# Fitting an antibody to a basic helical surface

Arginine and lysine make awkward neighbours for a small hydrophobic patch. A binder has to cover the nonpolar surface without leaving the surrounding charges stripped of water and unpaired. That was the problem at this mostly helical site on a DNA-binding protein from Xanthomonadaceae.

Target sequence, possibly one domain of the protein: MQQPAPGLDLNRKVRAAFIAQGTTLKGWCRDNDIRFSNARECLIGSRNGPKSQALRARIIKASGMRAAA

Starting antibody Fv: VH: QVQLVQSGAEVKKPGSSVKVSCKASGGTFSIYIISWVRQAPGQGLEWMGWINTSNGKTNYAQKFQGRVIITADESSNTAYMELNSLKSEDTAVYYCAKNILYSYTGGKFSPVFALDIWGQGTMVTVSS VL: DIVLTQTPLSLPVSLGDQASISCRSSQSDDWFEDDDNLHWYLQKPGQSPKLLIYKVSNRASGVPDRFSGSGSGTDFTLKISRVEAEDLGVYFCSQPGDGLRTTFGAGTKLELK

A model of the two together, with the target as the first chain:
Amino acid sequence: MQQPAPGLDLNRKVRAAFIAQGTTLKGWCRDNDIRFSNARECLIGSRNGPKSQALRARIIKASGMRAAA
Amino acid sequence: QVQLVQSGAEVKKPGSSVKVSCKASGGTFSIYIISWVRQAPGQGLEWMGWINTSNGKTNYAQKFQGRVIITADESSNTAYMELNSLKSEDTAVYYCAKNILYSYTGGKFSPVFALDIWGQGTMVTVSS
Amino acid sequence: DIVLTQTPLSLPVSLGDQASISCRSSQSDDWFEDDDNLHWYLQKPGQSPKLLIYKVSNRASGVPDRFSGSGSGTDFTLKISRVEAEDLGVYFCSQPGDGLRTTFGAGTKLELK
Repeated sequence: MQQPAPGLDLNRKVRAAFIAQGTTLKGWCRDNDIRFSNARECLIGSRNGPKSQALRARIIKASGMRAAA
Repeated sequence: QVQLVQSGAEVKKPGSSVKVSCKASGGTFSIYIISWVRQAPGQGLEWMGWINTSNGKTNYAQKFQGRVIITADESSNTAYMELNSLKSEDTAVYYCAKNILYSYTGGKFSPVFALDIWGQGTMVTVSS
Repeated sequence: DIVLTQTPLSLPVSLGDQASISCRSSQSDDWFEDDDNLHWYLQKPGQSPKLLIYKVSNRASGVPDRFSGSGSGTDFTLKISRVEAEDLGVYFCSQPGDGLRTTFGAGTKLELK
């Protein structure tokens, strides 16, 4: 089972998914004690170690973004 | 092709409440965020709050917190704004509006939060 | 919350003039990263507001190319290259902030001299 590829496209889709819920990625990060820069870097892929991969998956799930139709 | 049609004008006494409806047609109501914005005579626009129709989540302007209730009924594609404890300064035209939530420009998918479709407005007059 | 300051509040013009309207935000928009969500609306007399420009510089559907928007950070500008009678009305800038709470500027009335 493959996760969505990190990159600018993933970052933008995740941010839009949070907006569709009535919040923002930055707002969600604040509410969950996550550094916004870490969230951005893991979505874009500039950080991709095991902790970053786990955070990416958590953020994608929280956003409600659907990986594929 | 989305249209928002609001309920008719209302005349109210101070201390009463008003409930304005906003019926959507076209598009998919369950994915909308509906904002309410008012405009007192001769004045500017004042955002009151929004509702996310998919999950019922609301966010209200601080000025209206405790007096405004925004709801949605998915079965009728209608959002409602109820304003309680009316005062003469609540005399205004009340608009509902739908948000754009993303754009695709220059090959980029981008988040947006702008009001692209507006209802016709509902005049609420509060007088003794 | 964000405060948006529009200048001028009244802009008298002759038809065919170029017009320029300023909107200054009390804080930079960090909520949307590289996608400043500063929007412009036009309210013609007796009508509902209509979206004119979204995200600084993108024209809404049906908006003529004589309208252009620019700016970044806290300073934004709407320009009309050649004012036509149908352009008269009140222009509002708007921006969402924390919690997607929306702010409007006070408006700029574009009117004939």

All structures here were computer models, and the outcomes were predicted from them rather than measured. Numbering is sequential along each chain. Antibody residues are marked VH or VL, and unmarked residues belong to the target.

Initially, CDR-H3 lay along the target helix from Arg12 to Ala20, CDR-H2 and CDR-L3 met the adjoining loop, and VL carboxylates paired with Arg15, Lys26, Arg30 and Arg40. A script chose the edits, applying each set to the template, meaning the best design so far.

## 1. VH L101Y/F113L and VL E33T

VH Leu101 rested on Ala20 and VH Phe113 on Ile19, while VL Glu33 formed salt bridges with Arg15 and Arg40. The mutant scored below the template. The tyrosine reached both Ile19 and Ala20, but the new leucine only grazed Ile19, threonine made neither salt bridge, and VL Asp30 let go of Lys26. Lost charge pairing and thinner packing may both have contributed.

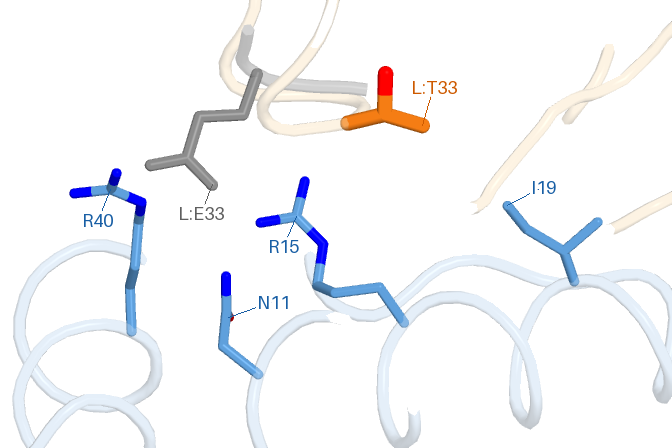
VL E33T, with the old side chain gray, the new one orange, and target Asn11, Arg15, Ile19 and Arg40 blue. These views use one predicted model apiece and draw its polar contacts as dashes; a bond that most other predictions lack is treated as absent in the text.

## 2. VH N55H/S110L and VL L100R

VH Asn55 and VH Ser110 brushed Gln21 and Arg12, respectively, while VL Leu100 nestled against Ile19, Gly22, Thr23 and Thr24. Predicted binding was far weaker, and no reliable pose emerged. Forcing arginine into a snug, uncharged spot on a basic target was a plausible cause.

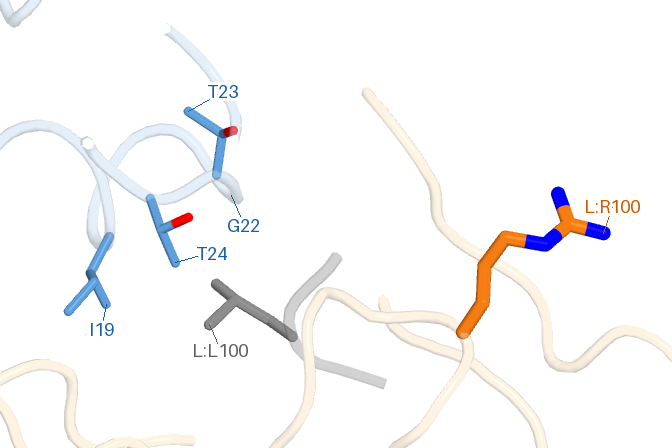
VL L100R laid onto the template's pose, with Ile19, Gly22, Thr23 and Thr24.

## 3. VL W31E/F32M/D98P

VL Trp31 leaned on Lys26, VL Phe32 covered Ile19, and VL Asp98 paired with Arg30. Together the edits were predicted to be roughly neutral, and the template stayed. Methionine kept the Ile19 contact and made a backbone hydrogen bond to Arg15. Proline gave up the Arg30 salt bridge, but the new glutamate took it over and hydrogen-bonded to Thr24, so one acid may have compensated for another.

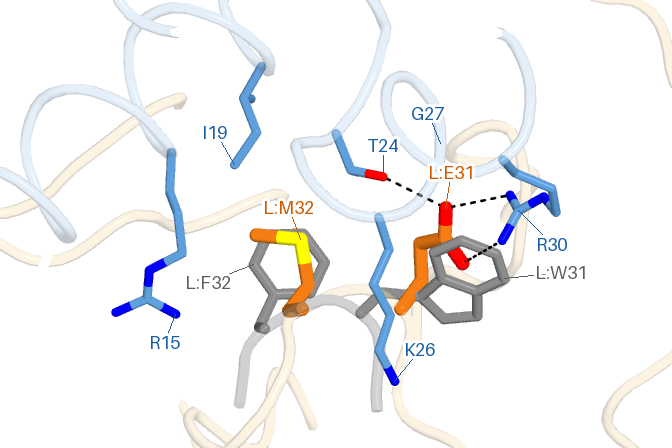
VL W31E/F32M with Arg15, Ile19, Thr24, Lys26, Gly27 and Arg30.

## 4. VH Y102L and VL D30T

VH Tyr102 skimmed Ala16, and VL Asp30 bridged to Lys26. This pair was predicted to be deleterious. Threonine cannot form a salt bridge, but without a dependable pose the cause remained unclear.

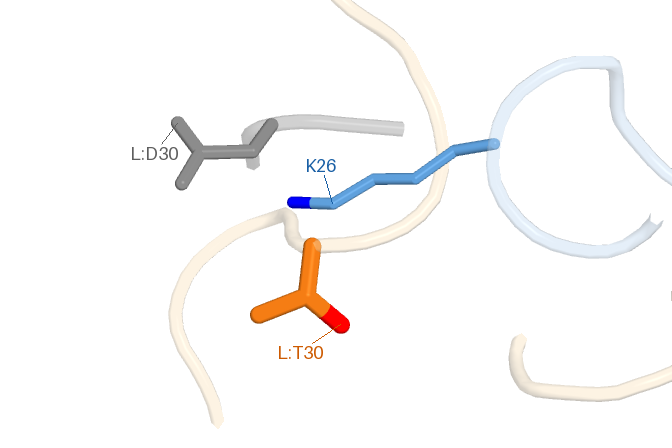
VL D30T with Lys26.

## 5. VH L101I and VL E33F

These edits replaced the leucine on Ala20 and the glutamate between Arg15 and Arg40. The mutant was predicted to bind more weakly. Isoleucine contacted Ile19 and Ala20, phenylalanine found Leu8, Arg40 and Ile44, and VL Trp31 came off Lys26. The added nonpolar contact apparently did not repay the lost interactions.

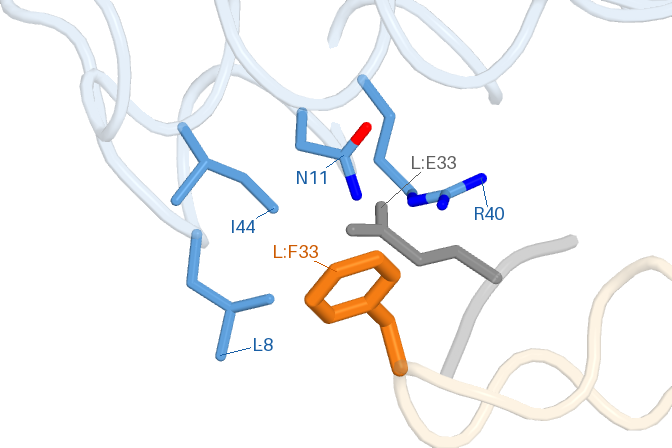
VL E33F with Leu8, Asn11, Arg40 and Ile44, the old binder laid onto the new pose.

## 6. VH N55F/Y102H and VL F32Q

VH Asn55 and VH Tyr102 had only glancing contacts with Gln21 and Ala16, whereas VL Phe32 sat against Ile19. The mutant scored above the template and replaced it. None of the new residues made a firm contact. VH Pro111 gained packing against Arg12, while the salt bridges from VL Asp30 to Lys26 and VL Glu33 to Arg15 disappeared. The contacts did not explain the gain, though they suggested that those two bridges were dispensable here.

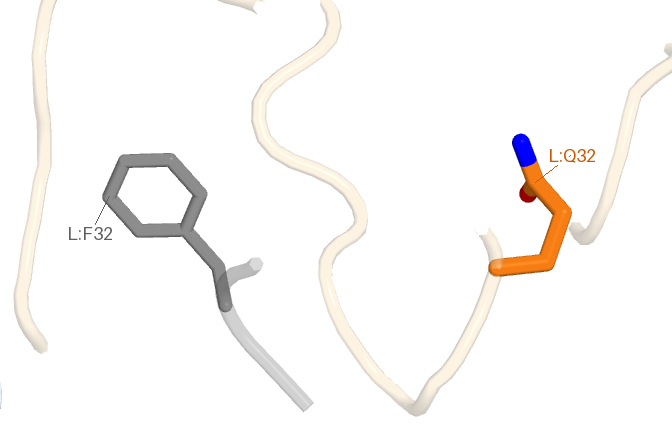
VL F32Q, the old binder laid onto the new pose, with no target residue near enough to draw.

## 7. VH K108E/P111D and VL D98F

VH Lys108 lay against the like-charged Arg12, VH Pro111 fitted against Arg12, Arg15 and Ala16, and VL Asp98 held Arg30. The result scored far below the template, with no trustworthy pose. Extra acids might seem suited to this target, but losing the proline's compact, rigid ring and the partner for Arg30 probably outweighed any attraction.

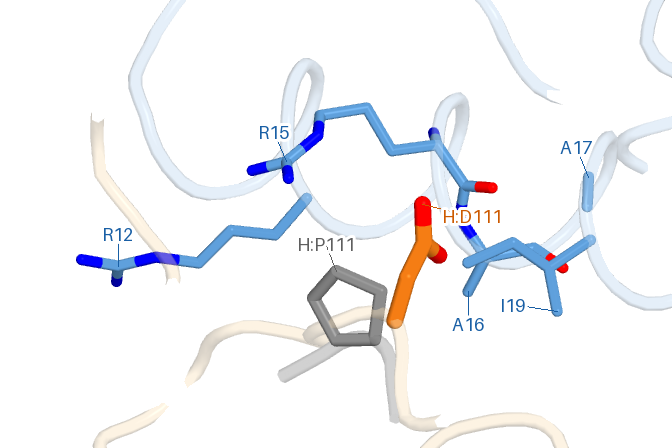
VH P111D laid onto the template's pose, with Arg12, Arg15, Ala16, Ala17 and Ile19.

## 8. VL E33D/L100F

VL Glu33 had no stable contact in this template, and VL Leu100 still touched Ile19 and the Gly22 to Thr24 loop. Weaker binding was predicted. Aspartate paired with Arg15 and phenylalanine kept the leucine's partners, but the pose moved. CDR-H3 gained some helix contacts, while VH Leu101 left Ala20 and CDR-H2 lost hydrogen bonds to the backbone of Gln21 and Gly22. The bulkier ring may have levered the antibody out of position.

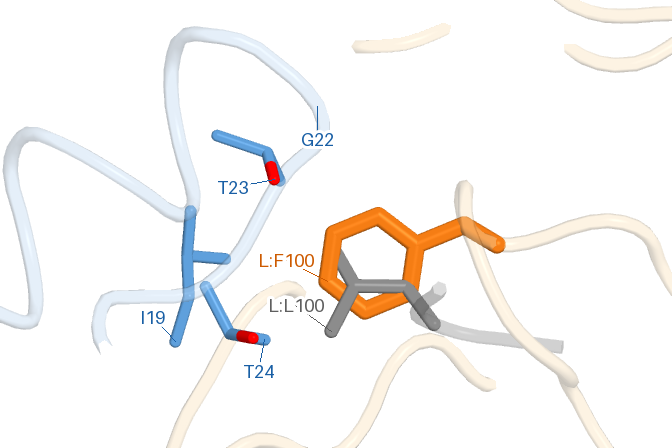
VL L100F with Ile19, Gly22, Thr23 and Thr24.

## 9. VH F109L and VL D35E

VH Phe109 spanned Arg12, Lys13 and Ala16, and VL Asp35 paired with Arg15. The edits were predicted to be beneficial, and both were carried forward. Leucine touched only Lys13, while the longer glutamate formed a salt bridge with Arg12. VH Lys108 moved away from Arg12 to pair with Asp9. Trading a repulsion for an attraction likely helped, although neither edit could be credited alone.

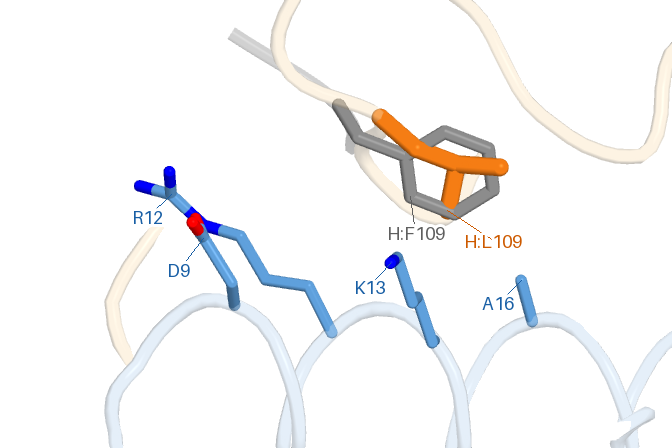
VH F109L with Asp9, Arg12, Lys13 and Ala16.

## 10. VH L109D/V112M

VH Leu109 lay along Lys13, and VH Val112 just reached Ile19. The mutant was predicted to bind far more weakly and could not be placed with confidence. A lysine offers a hydrocarbon stem as well as a charge, and leucine may have suited that stem better than a short carboxylate. The longer methionine could also have crowded the interface.

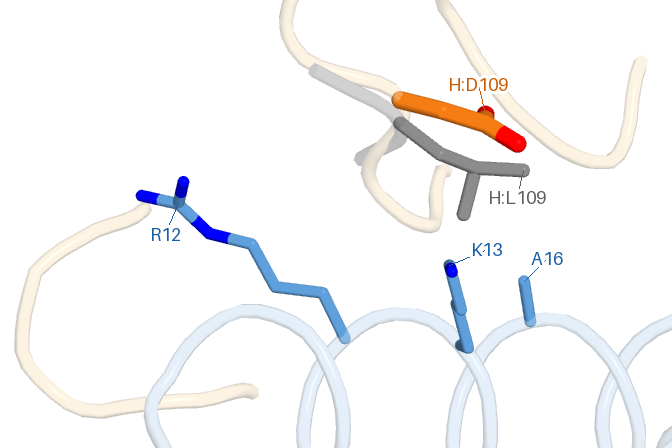
VH L109D laid onto the template's pose, with Arg12, Lys13 and Ala16.

## 11. VH N52R/L101P and VL D98V

VH Asn52 hydrogen-bonded to the backbone of Ala20 and Gln21, VH Leu101 covered Ile19 and Ala20, and VL Asp98 bridged to Arg30. This combination scored below the template. Arginine kept only the Ala20 bond, proline merely grazed Ala16, and valine could not pair with Arg30. The lost packing and salt bridge were the likeliest costs.

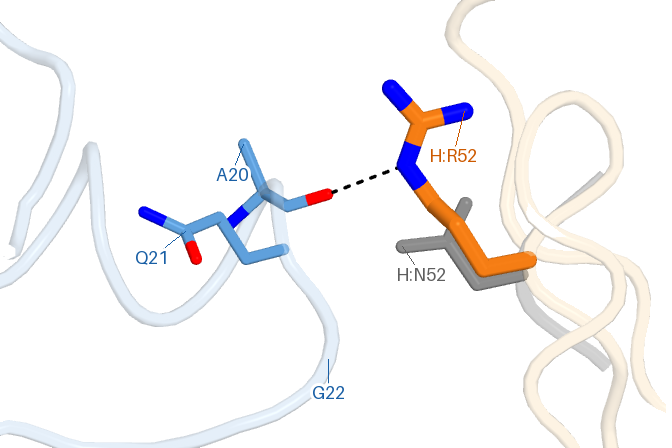
VH N52R with Ala20, Gln21 and Gly22.

## 12. VH L101Q/P111N and VL W31D

Between them, VH Leu101 and VH Pro111 covered the helix face from Arg12 to Ala20, while VL Trp31 rested on Thr24 and Lys26. The set was predicted to be strongly deleterious, and its pose was uncertain. Since an acid at VL position 31 had been tolerated in mutant 3, suspicion fell mainly on the two polar amides replacing nonpolar contacts.

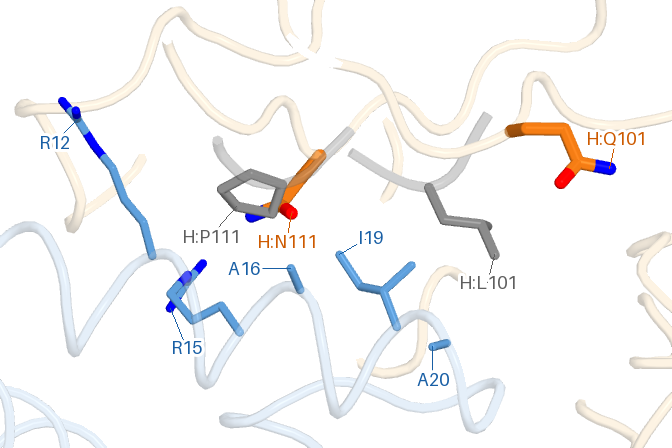
VH L101Q/P111N with Arg12, Arg15, Ala16, Ile19 and Ala20.

## 13. VH L101I/L109G/S110A

VH Leu101 contacted Ile19 and Ala20, VH Leu109 contacted Lys13, and VH Ser110 had no consistent partner. The mutant scored far below the template and gave no convincing pose. Isoleucine had preserved local packing in mutant 5, so glycine seemed the stronger suspect, as it removes a side chain and can loosen a loop.

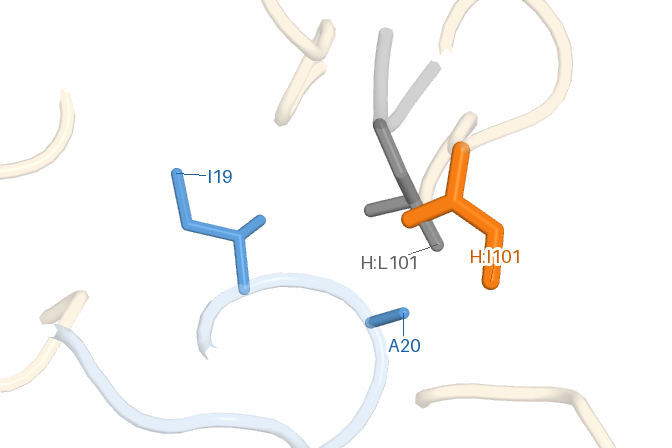
VH L101I with Ile19 and Ala20.

## 14. VH L109V and VL D34Q

VH Leu109 sat on Lys13, and VL Asp34 formed a salt bridge with Arg12. Binding was predicted to weaken. Valine still reached Lys13, but glutamine found no lasting partner, which pointed to the missing charge without clearing the smaller valine.

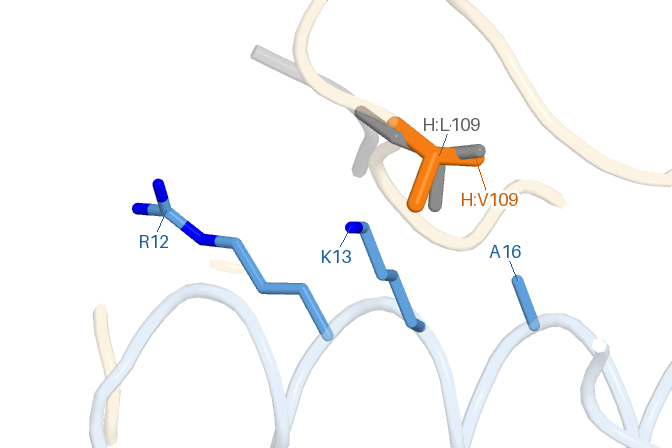
VH L109V with Arg12, Lys13 and Ala16.

## 15. VH N52V and VL G99E

VH Asn52 bonded to the backbone of Ala20 and Gln21, while VL Gly99 made no regular contact. This mutant was predicted to bind more tightly and became the template. Valine lost the hydrogen bonds and only brushed the target, but glutamate joined VL Asp98 on Arg30. In addition, VL Asp29 paired with Lys26, VL Asp30 met Phe36, and VL Asp98 made a backbone hydrogen bond to Thr24. The richer VL network probably outweighed whatever the asparagine had supplied.

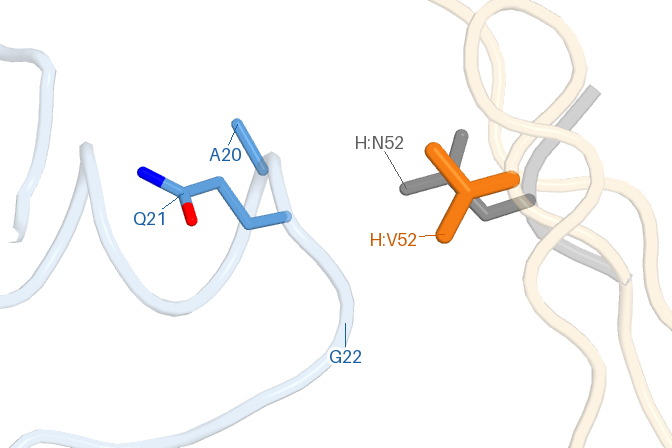
VH N52V with Ala20, Gln21 and Gly22.

## 16. VL D34T/G97Q

VL Asp34 now bridged both Arg12 and Arg15, and VL Gly97 lightly touched Thr24. The edits were predicted to be highly deleterious. Neither new residue held a contact, the pose shifted, and salt bridges to Asp9 and Lys26 were lost as well. Removing the acid, adding bulk at the glycine, or both may have unsettled the charge network.

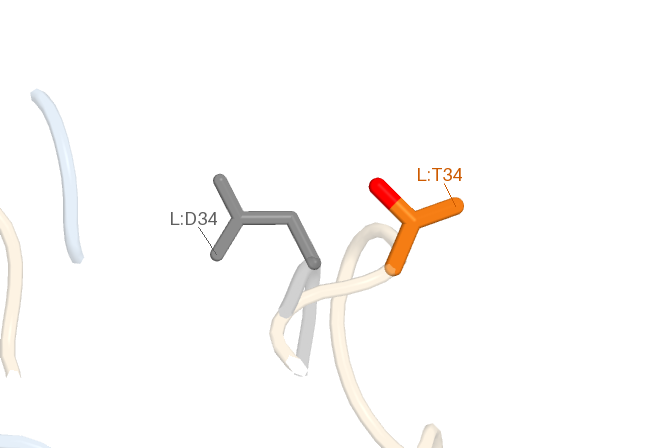
VL D34T, the old binder laid onto the new pose, with no target residue near enough to draw.

## What this target wants from a binder

The best design was mutant 15, carrying VH N52V/N55F/Y102H/F109L and VL F32Q/D35E/G99E. It scored far above the starting antibody, and its interface was modelled with confidence.

Final sequence: VH: QVQLVQSGAEVKKPGSSVKVSCKASGGTFSIYIISWVRQAPGQGLEWMGWIVTSFGKTNYAQKFQGRVIITADESSNTAYMELNSLKSEDTAVYYCAKNILHSYTGGKLSPVFALDIWGQGTMVTVSS VL: DIVLTQTPLSLPVSLGDQASISCRSSQSDDWQEDEDNLHWYLQKPGQSPKLLIYKVSNRASGVPDRFSGSGSGTDFTLKISRVEAEDLGVYFCSQPGDELRTTFGAGTKLELK

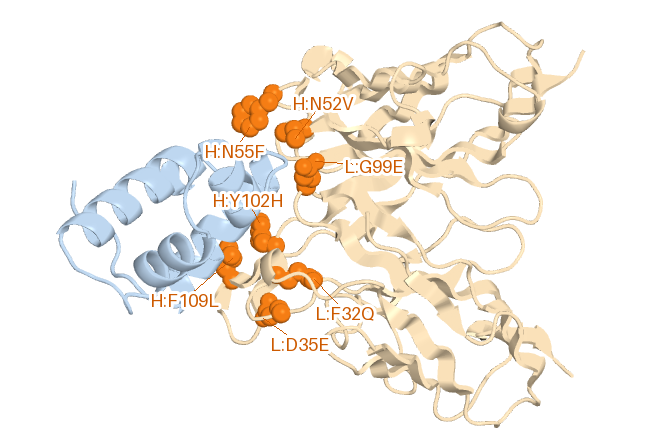
The final complex, with the target pale blue, the binder pale orange, and side chains that differ from the start as orange spheres.

Every mutant combined edits, so preferences at single positions remained inferences. The predictions favored a nonpolar centre, with VH Leu101, VH Phe113 and VL Leu100 around Ile19, VH Pro111 against the helix at Ala16, and VH Leu109 on Lys13. Alongside it, VH Trp50 and VH Lys57 held Gly22, VH Phe55 met Gln21, and VL Trp31 covered Thr24 and Lys26.

Around that centre they favored well-placed opposite charges. VL Glu33, VL Asp34 and VL Glu35 served Arg12 and Arg15 between them, VL Asp29 and VL Asp30 paired with Lys26, VL Asp98 and VL Glu99 paired with Arg30, and VH Lys108 reached Asp9.

They disfavored sets of edits that put polar or charged residues at VH positions 101, 109 or 111, shrank VH Leu109, enlarged VL Leu100, neutralized VL Asp34, or left Arg30 without an acid. Overall, the predictions favored carboxylates on the VL loops, within reach of the target's basic side chains, with the nonpolar packing over the helix kept intact.